# Mutating a minibinder against a Fusobacterium DNA-binding protein

The target is a DNA-binding protein from Fusobacterium: MNKKELAKLYSTVSQGKISQKAALEEINIFTQTLQEALCKYNSVSFINIGVFEILERKPRLVSNPSTREIMKIYPKKVVRFRASKNIIKQKSI

The starting minibinder is: SIYLKEMEEVIKESEILIKELAKKALKNPKKRKKIFKKIRMAGMWLLAYQEHYEMVKDEMEEYQKSDAKALKESYKVLKKIAAQ

Computed backbone of the complex, before any changes:
């Protein structure tokens, strides 16, 4: 589901109180703010959801399957999401 | 890879859950505002998960195993939020 599809769903559920344009703007502000915070602080925590964090992986040695040469993979920065320990239990059904 | 297929399945199931929440909100005026808050949180989670899926798709197989486990745990949280 992309940002435009999600914005349309927001507008529908709000019964038009939030326009699709306003919903898309909200989503874009959130994602931009999250990216900026991750660049500055390397992690952003949301209580009861989890933590978004930037990780730098250690270099590794791997075999190239095409050439059989050993090559070193240098660390890359990745965004990782870790779920909160504070999980709300389902009691319905 | 098996791990990428599992992540694709989580994306599909998460979309289904968000659509089910939307139907529930439309049918229940008393709870609509509360359910809509859950939809917004689940939507943010899905967008982040999709970005992480694209990164894992570009990485070596060995990195995928660790990230796939962590993402499965985060999906359990989303299911619990959606079920409230």
């Amino acid at each position: 589901m992309n940002k435009k599809e999600l914005a349309k769903l927001y507008s529908t559920v709000s019964q038009g109180k939030i326009s699709q344009k306003a919903a898309l703007e909200e989503i874009n502000i959130f994602t931009q703010t999250l990216q900026e915070a991750l660049c500055k602080y390397n992690s952003v925590s949301f209580i009861n959801i989890g933590v978004f964090e930037i990780l730098e992986r250690k270099p590794r040695l791997v075999s190239n399957p095409s050439t059989r040469e050993i090559m070193k993979i240098y660390p890359k920065k990745v965004v990782r999401f870790r779920a909160s320990k504070n999980i709300i239990k389902q009691k319905s059904i | 890879s098996i791990y990428l297929k599992e992540m694709e399945e989580v994306i599909k199931e998460s979309e289904i859950l968000i659509k089910e929440l939307a139907k529930k909100a439309l049918k229940n005026p008393k709870k609509r505002k509360k359910i809509f808050k859950k939809i917004r949180m689940a939507g943010m989670w899905l967008l982040a998960y999709q970005e992480h899926y694209e990164m894992v798709k570009d990485e070596m197989e060995e990195y995928q195993k660790s990230d796939a486990k962590a993402l499965k745990e985060s999906y359990k949280v989303l299911k619990k939020i959606a079920a409230q």

All structures here are computed, and each effect on binding is estimated from how the modelled interface rates, not measured.

## 1. L47F

L47F is predicted to impair binding relative to the starting design, which remains the current lead. L47, on the binder's second helix, rests against target K3 and L6. With phenylalanine there, the complex cannot be modelled reliably. Both side chains are hydrophobic, so the likely problem is shape: a broad, rigid ring may not fit where a branched leucine does.

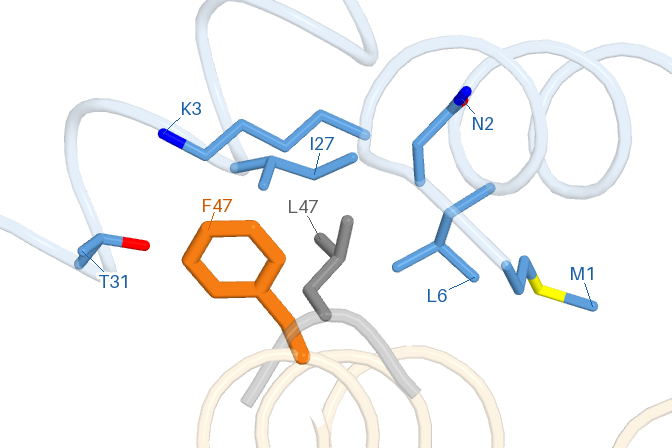
L47F near target K3, L6, I27 and T31, with the old side chain in gray, the new one in orange and target residues in blue. In every panel, a dashed line is a polar contact in that particular model; the text follows the consensus of the predictions, so the two can differ.

## 2. R40G and G43S

Together, R40G and G43S on helix 2 are predicted to impair binding. Binder R40 forms a salt bridge with target E26 and lies against target Y10, to which it also makes a backbone hydrogen bond. Binder G43 just grazes target L6 and Y10.

The mutant has no dependable placement on the target. Glycine at 40 removes the charged side chain and tends to loosen a helix, while serine adds a polar group beside hydrophobic residues. Either could be responsible.

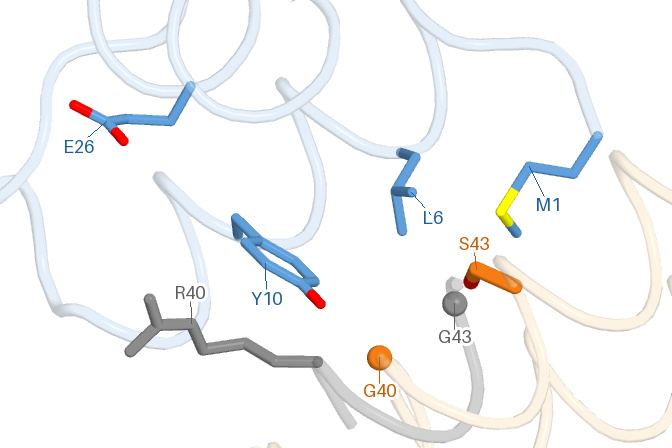
R40G and G43S with target L6, Y10 and E26.

## 3. G43W

The single mutation G43W is also predicted to impair binding. The light contact of binder G43 with target L6 and Y10 might look like a gap to fill, but the tryptophan mutant yields no convincing complex. Glycine may instead be what lets helix 2 approach this surface closely.

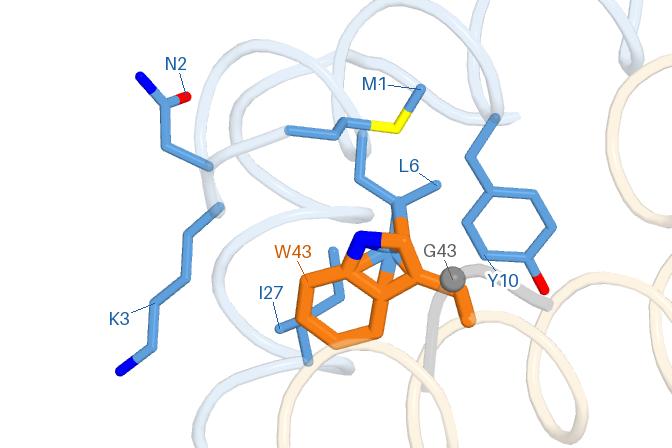
G43W among target K3, L6, Y10 and I27.

## 4. Y63L and S74A

On helix 3, pairing Y63L with S74A is predicted to impair binding. Binder Y63 lies against target R60, while binder S74 has no consistent partner on the target. Aromatic rings pair well with arginine, and leucine would give that up. This is only a guess, since the mutant's position is uncertain and the two mutations come together.

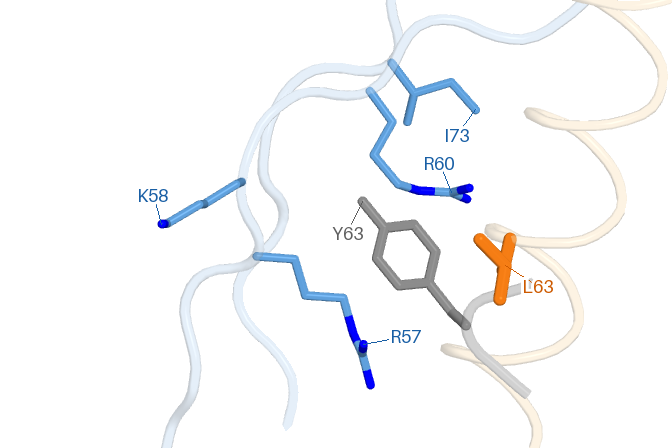
Y63L near target R57, R60 and I73, with the mutant laid onto the earlier design's pose.

## 5. E59Y

E59Y is predicted to leave binding about the same, so it is not kept. In the loop after helix 2, binder E59 forms a salt bridge with target R57, whereas the tyrosine leans on target Y74. The binder shifts, its D67 gaining a salt bridge with target R80 and its R40 losing the backbone hydrogen bond to target Y10. The gains and losses appear to cancel.

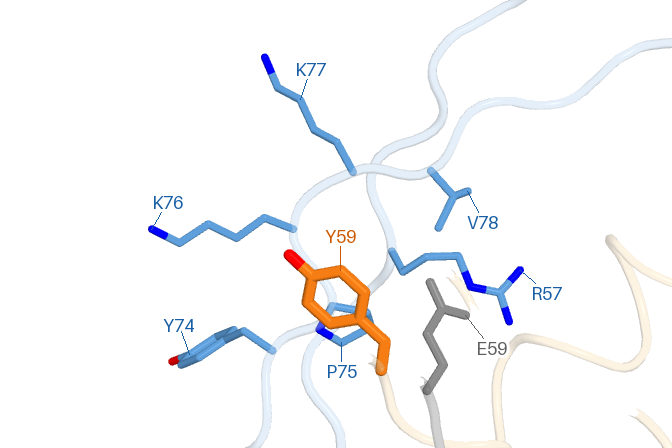
E59Y with target R57, Y74 and P75.

## 6. G43L

Back on helix 2, G43L is predicted to impair binding. Where glycine skims target L6 and Y10, leucine leaves the binder without a well-defined position. Leucine is smaller than tryptophan and favors helices, so this strengthens the inference that there is little room here for a side chain.

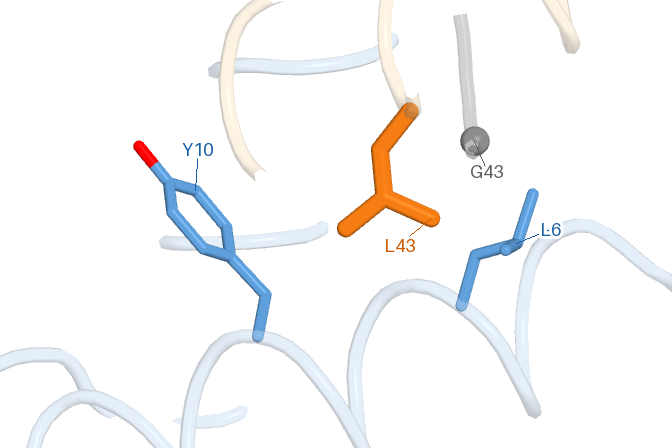
G43L beside target L6 and Y10.

## 7. E15R

The charge reversal E15R, on helix 1, is predicted to impair binding. Binder E15 sits against target M1 and hydrogen-bonds to its backbone. An arginine side chain cannot accept a hydrogen bond as glutamate does, and this version of the interface may depend on that bond. The mutant's model is too uncertain to confirm it.

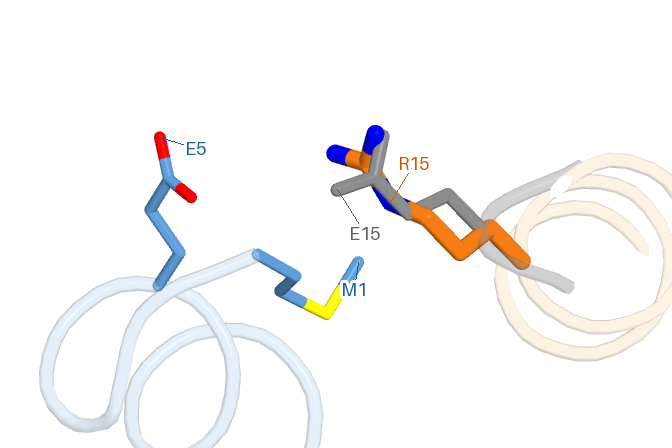
E15R near target M1 and E5, with the mutant superimposed on the earlier design's pose.

## 8. H52I

H52I, on helix 2, is predicted to improve binding greatly, and this mutant becomes the current lead. The histidine touches target V79 and hydrogen-bonds to its backbone. Isoleucine gives up that bond but nestles against both V79 and F52 of the target.

The binder also settles into a new position. Its L47 leaves target K3 and gains target F30 and T31, its A48 reaches target L34, and its W45 loses target F81. A nonpolar side chain probably suits this hydrophobic patch of the target's strands better than histidine does, letting helix 2 seat more snugly.

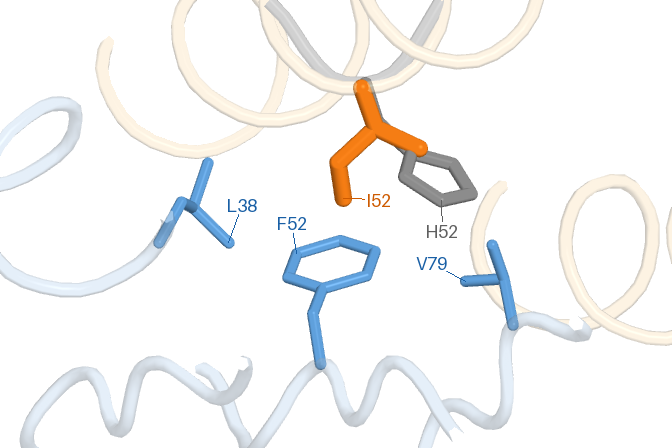
H52I with target L38, F52 and V79, with the old binder laid onto the new pose.

## 9. G43F and M55W

Combining G43F with M55W is predicted to impair binding severely, and neither is carried forward. In the current lead, G43 still only brushes target L6 and Y10, while M55, farther along helix 2, contacts target L38 and I54. No trustworthy complex emerges with the two aromatic residues. Crowding at 43 would match the earlier mutants, but the bulky tryptophan at 55 may contribute too.

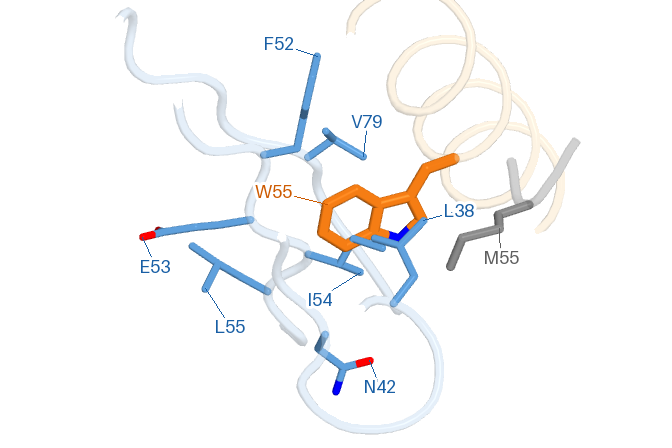
M55W near target L38, F52 and I54, with the mutant overlaid on the earlier design's pose.

## 10. Q50R and D67A

Q50R together with D67A is predicted to improve binding by a wide margin, and both join H52I in the current lead. On helix 2, arginine keeps the hydrogen bond that glutamine makes to the backbone of target M1. On helix 3, D67 touches target V78 and hydrogen-bonds to the backbone of target V79, whereas alanine simply rests against V79.

Elsewhere, binder I18 gains target L6, and binder W45 gains target F46 and F81. Binder L47, I52 and L71 lose touch with target T31, V79 and F52, respectively. Alanine favors a helix and avoids placing a charge against valines, while arginine offers a longer reach. Either could help, and their effects cannot be separated here.

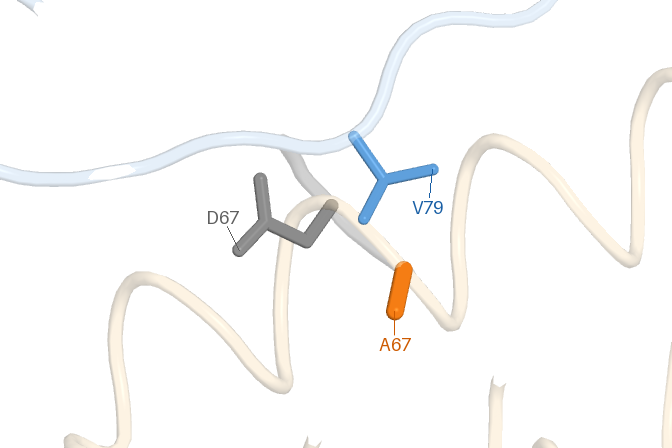
D67A beside target V79, with the old binder superimposed on the new pose.

## 11. W45M

W45M is predicted to improve binding and is added to the current lead. The tryptophan on helix 2 contacts target F46, I49 and F81. Methionine keeps the first two and trades F81 for target F52. Binder V77 also reaches target I49, while binder A70 parts from target R80. A slimmer, flexible side chain probably follows this largely aromatic surface better than a rigid indole ring.

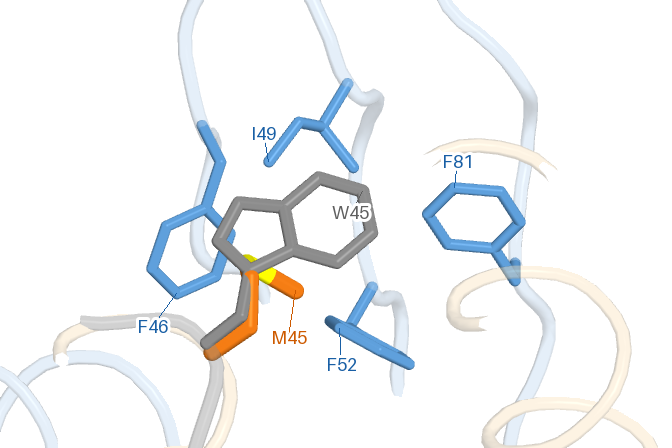
W45M among target F46, I49, F52 and F81.

## 12. K19L and E51V

With K19L and E51V, predicted binding is essentially unchanged, and the current lead stands. On helix 1, leucine touches target M1 just as lysine does. On helix 2, valine retains the glutamate's contacts with target L34 and Q35 but loses its hydrogen bond to Q35. Binder M55 gains target L38. That hydrogen bond may be worth little, or the added nonpolar contact may offset its loss.

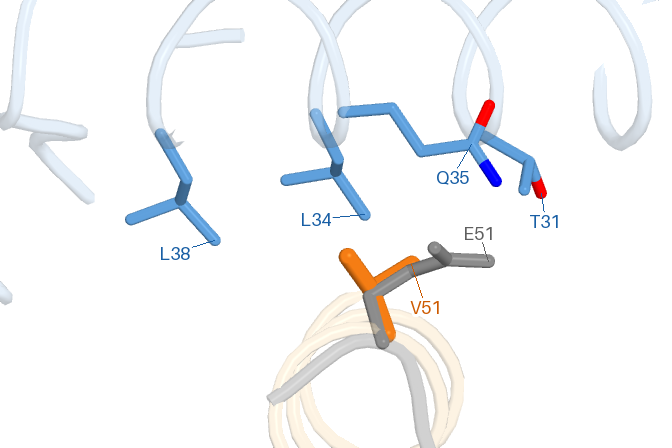
E51V with target T31, L34, Q35 and L38.

## 13. S74E

S74E is predicted to make little difference to binding and is left out. The serine on helix 3 now contacts target F52 and F81, and glutamate extends this to target I49. Binder A70 regains target R80, but binder M45 and Y49 lose target F52, and binder V77 loses target I49. The longer side chain seems to redistribute the packing without any net benefit.

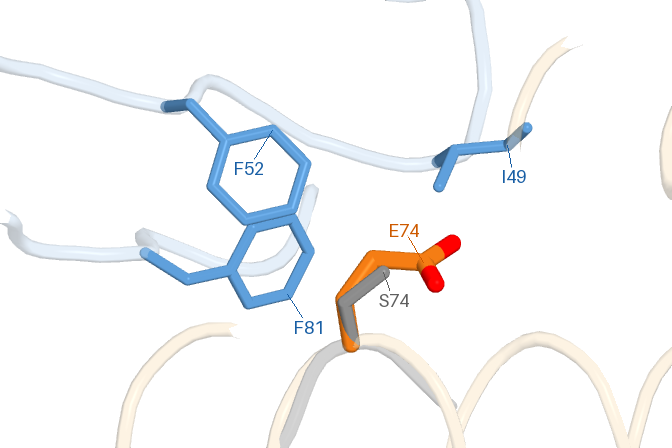
S74E beside target I49, F52 and F81.

## 14. E15R

Made on the current lead, E15R is predicted to have almost no effect on binding and is not adopted. Arginine stays against target M1 but lacks glutamate's hydrogen bond to that backbone, and binder L46 picks up a contact with M1. The same mutation is unfavorable in the starting design, which suggests that better packing elsewhere now makes the bond dispensable. A mutation's effect depends on the design that carries it.

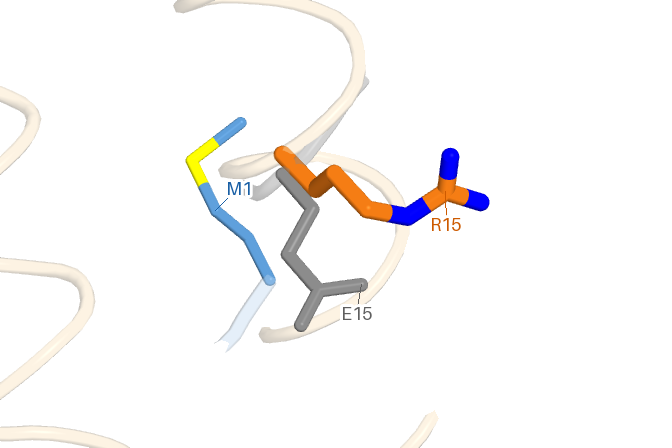
E15R next to target M1.

## 15. A22L

Predicted binding holds steady with A22L, so alanine stays. Either residue at this helix 1 position contacts target L9. With leucine, however, binder I18 loses target L6 and binder L26 loses target T12. The extra bulk may prop the helix slightly away from the target, cancelling whatever the larger side chain offers.

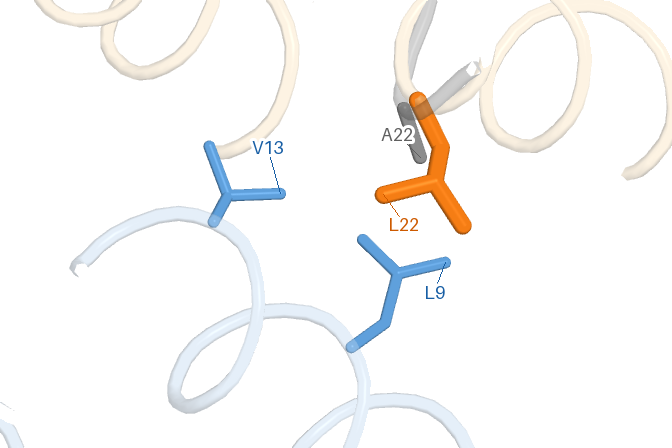
A22L with target L9 and V13.

## 16. E62S and L71I

The helix 3 pair E62S and L71I is predicted to neither improve nor impair binding appreciably, and the current lead is retained. Binder E62 lies against target P75, whereas serine only grazes target K76. At binder position 71, leucine and isoleucine both make faint contact with target F52. Both positions appear peripheral to the interface.

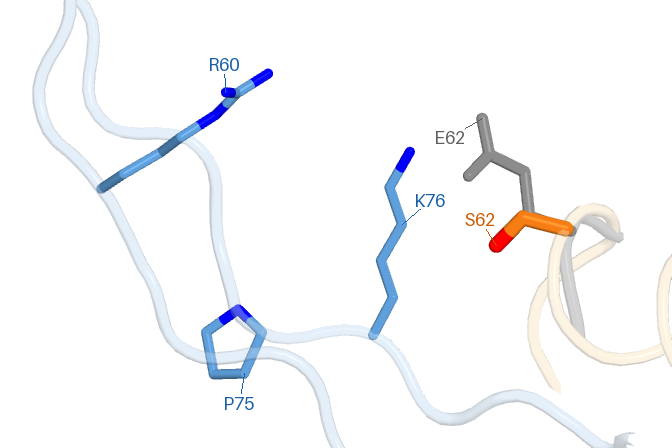
E62S near target R60, P75 and K76.

## The best design and what the predictions favor

The best design carries W45M, Q50R, H52I and D67A. It is predicted to bind far better than the starting design, and its interface is modelled with confidence.

Its sequence is: SIYLKEMEEVIKESEILIKELAKKALKNPKKRKKIFKKIRMAGMMLLAYREIYEMVKDEMEEYQKSAAKALKESYKVLKKIAAQ

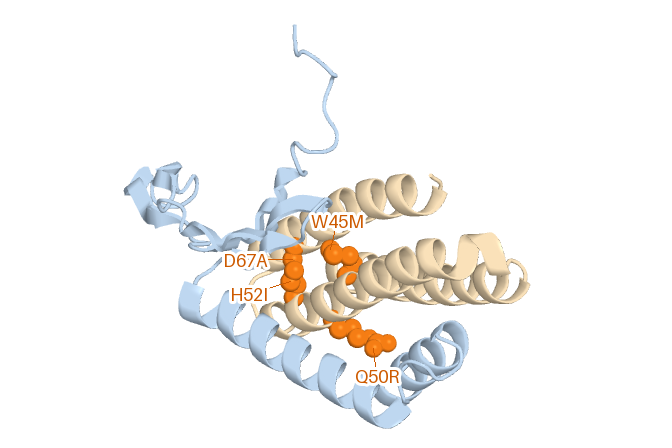
The whole final complex, with the target in pale blue, the binder in pale orange and the side chains that differ from the start as orange spheres.

The predictions favor a binder whose second helix lays a well-fitted hydrophobic face across the target. Binder F36 and I39 cover target Y10 and V13, and binder M44, L47 and A48 meet the patch around target F30 and L34. Against target F46, I49 and F52, medium-sized nonpolar residues do best among those tried: methionine over tryptophan at binder position 45, and isoleucine over histidine at 52.

Helix 3 of the binder extends this surface, with Y63, A67 and A70 around target V79, and V77 and I81 on target I49. Polar support comes from binder R40, paired with target E26, and binder R50, bonded to the backbone of target M1. Arginine at 50 and alanine at 67 are favored as a pair, with their separate contributions unknown.

The predictions argue most consistently against replacing binder G43, since every mutant that does so fares worse. They also disfavor phenylalanine at 47 and, less certainly because other mutations accompany them, glycine at 40, tryptophan at 55 and leucine at 63. Once the hydrophobic face fits, binder positions 15, 19, 22, 51, 62, 71 and 74 tolerate the substitutions tried, with no clear gain in predicted binding.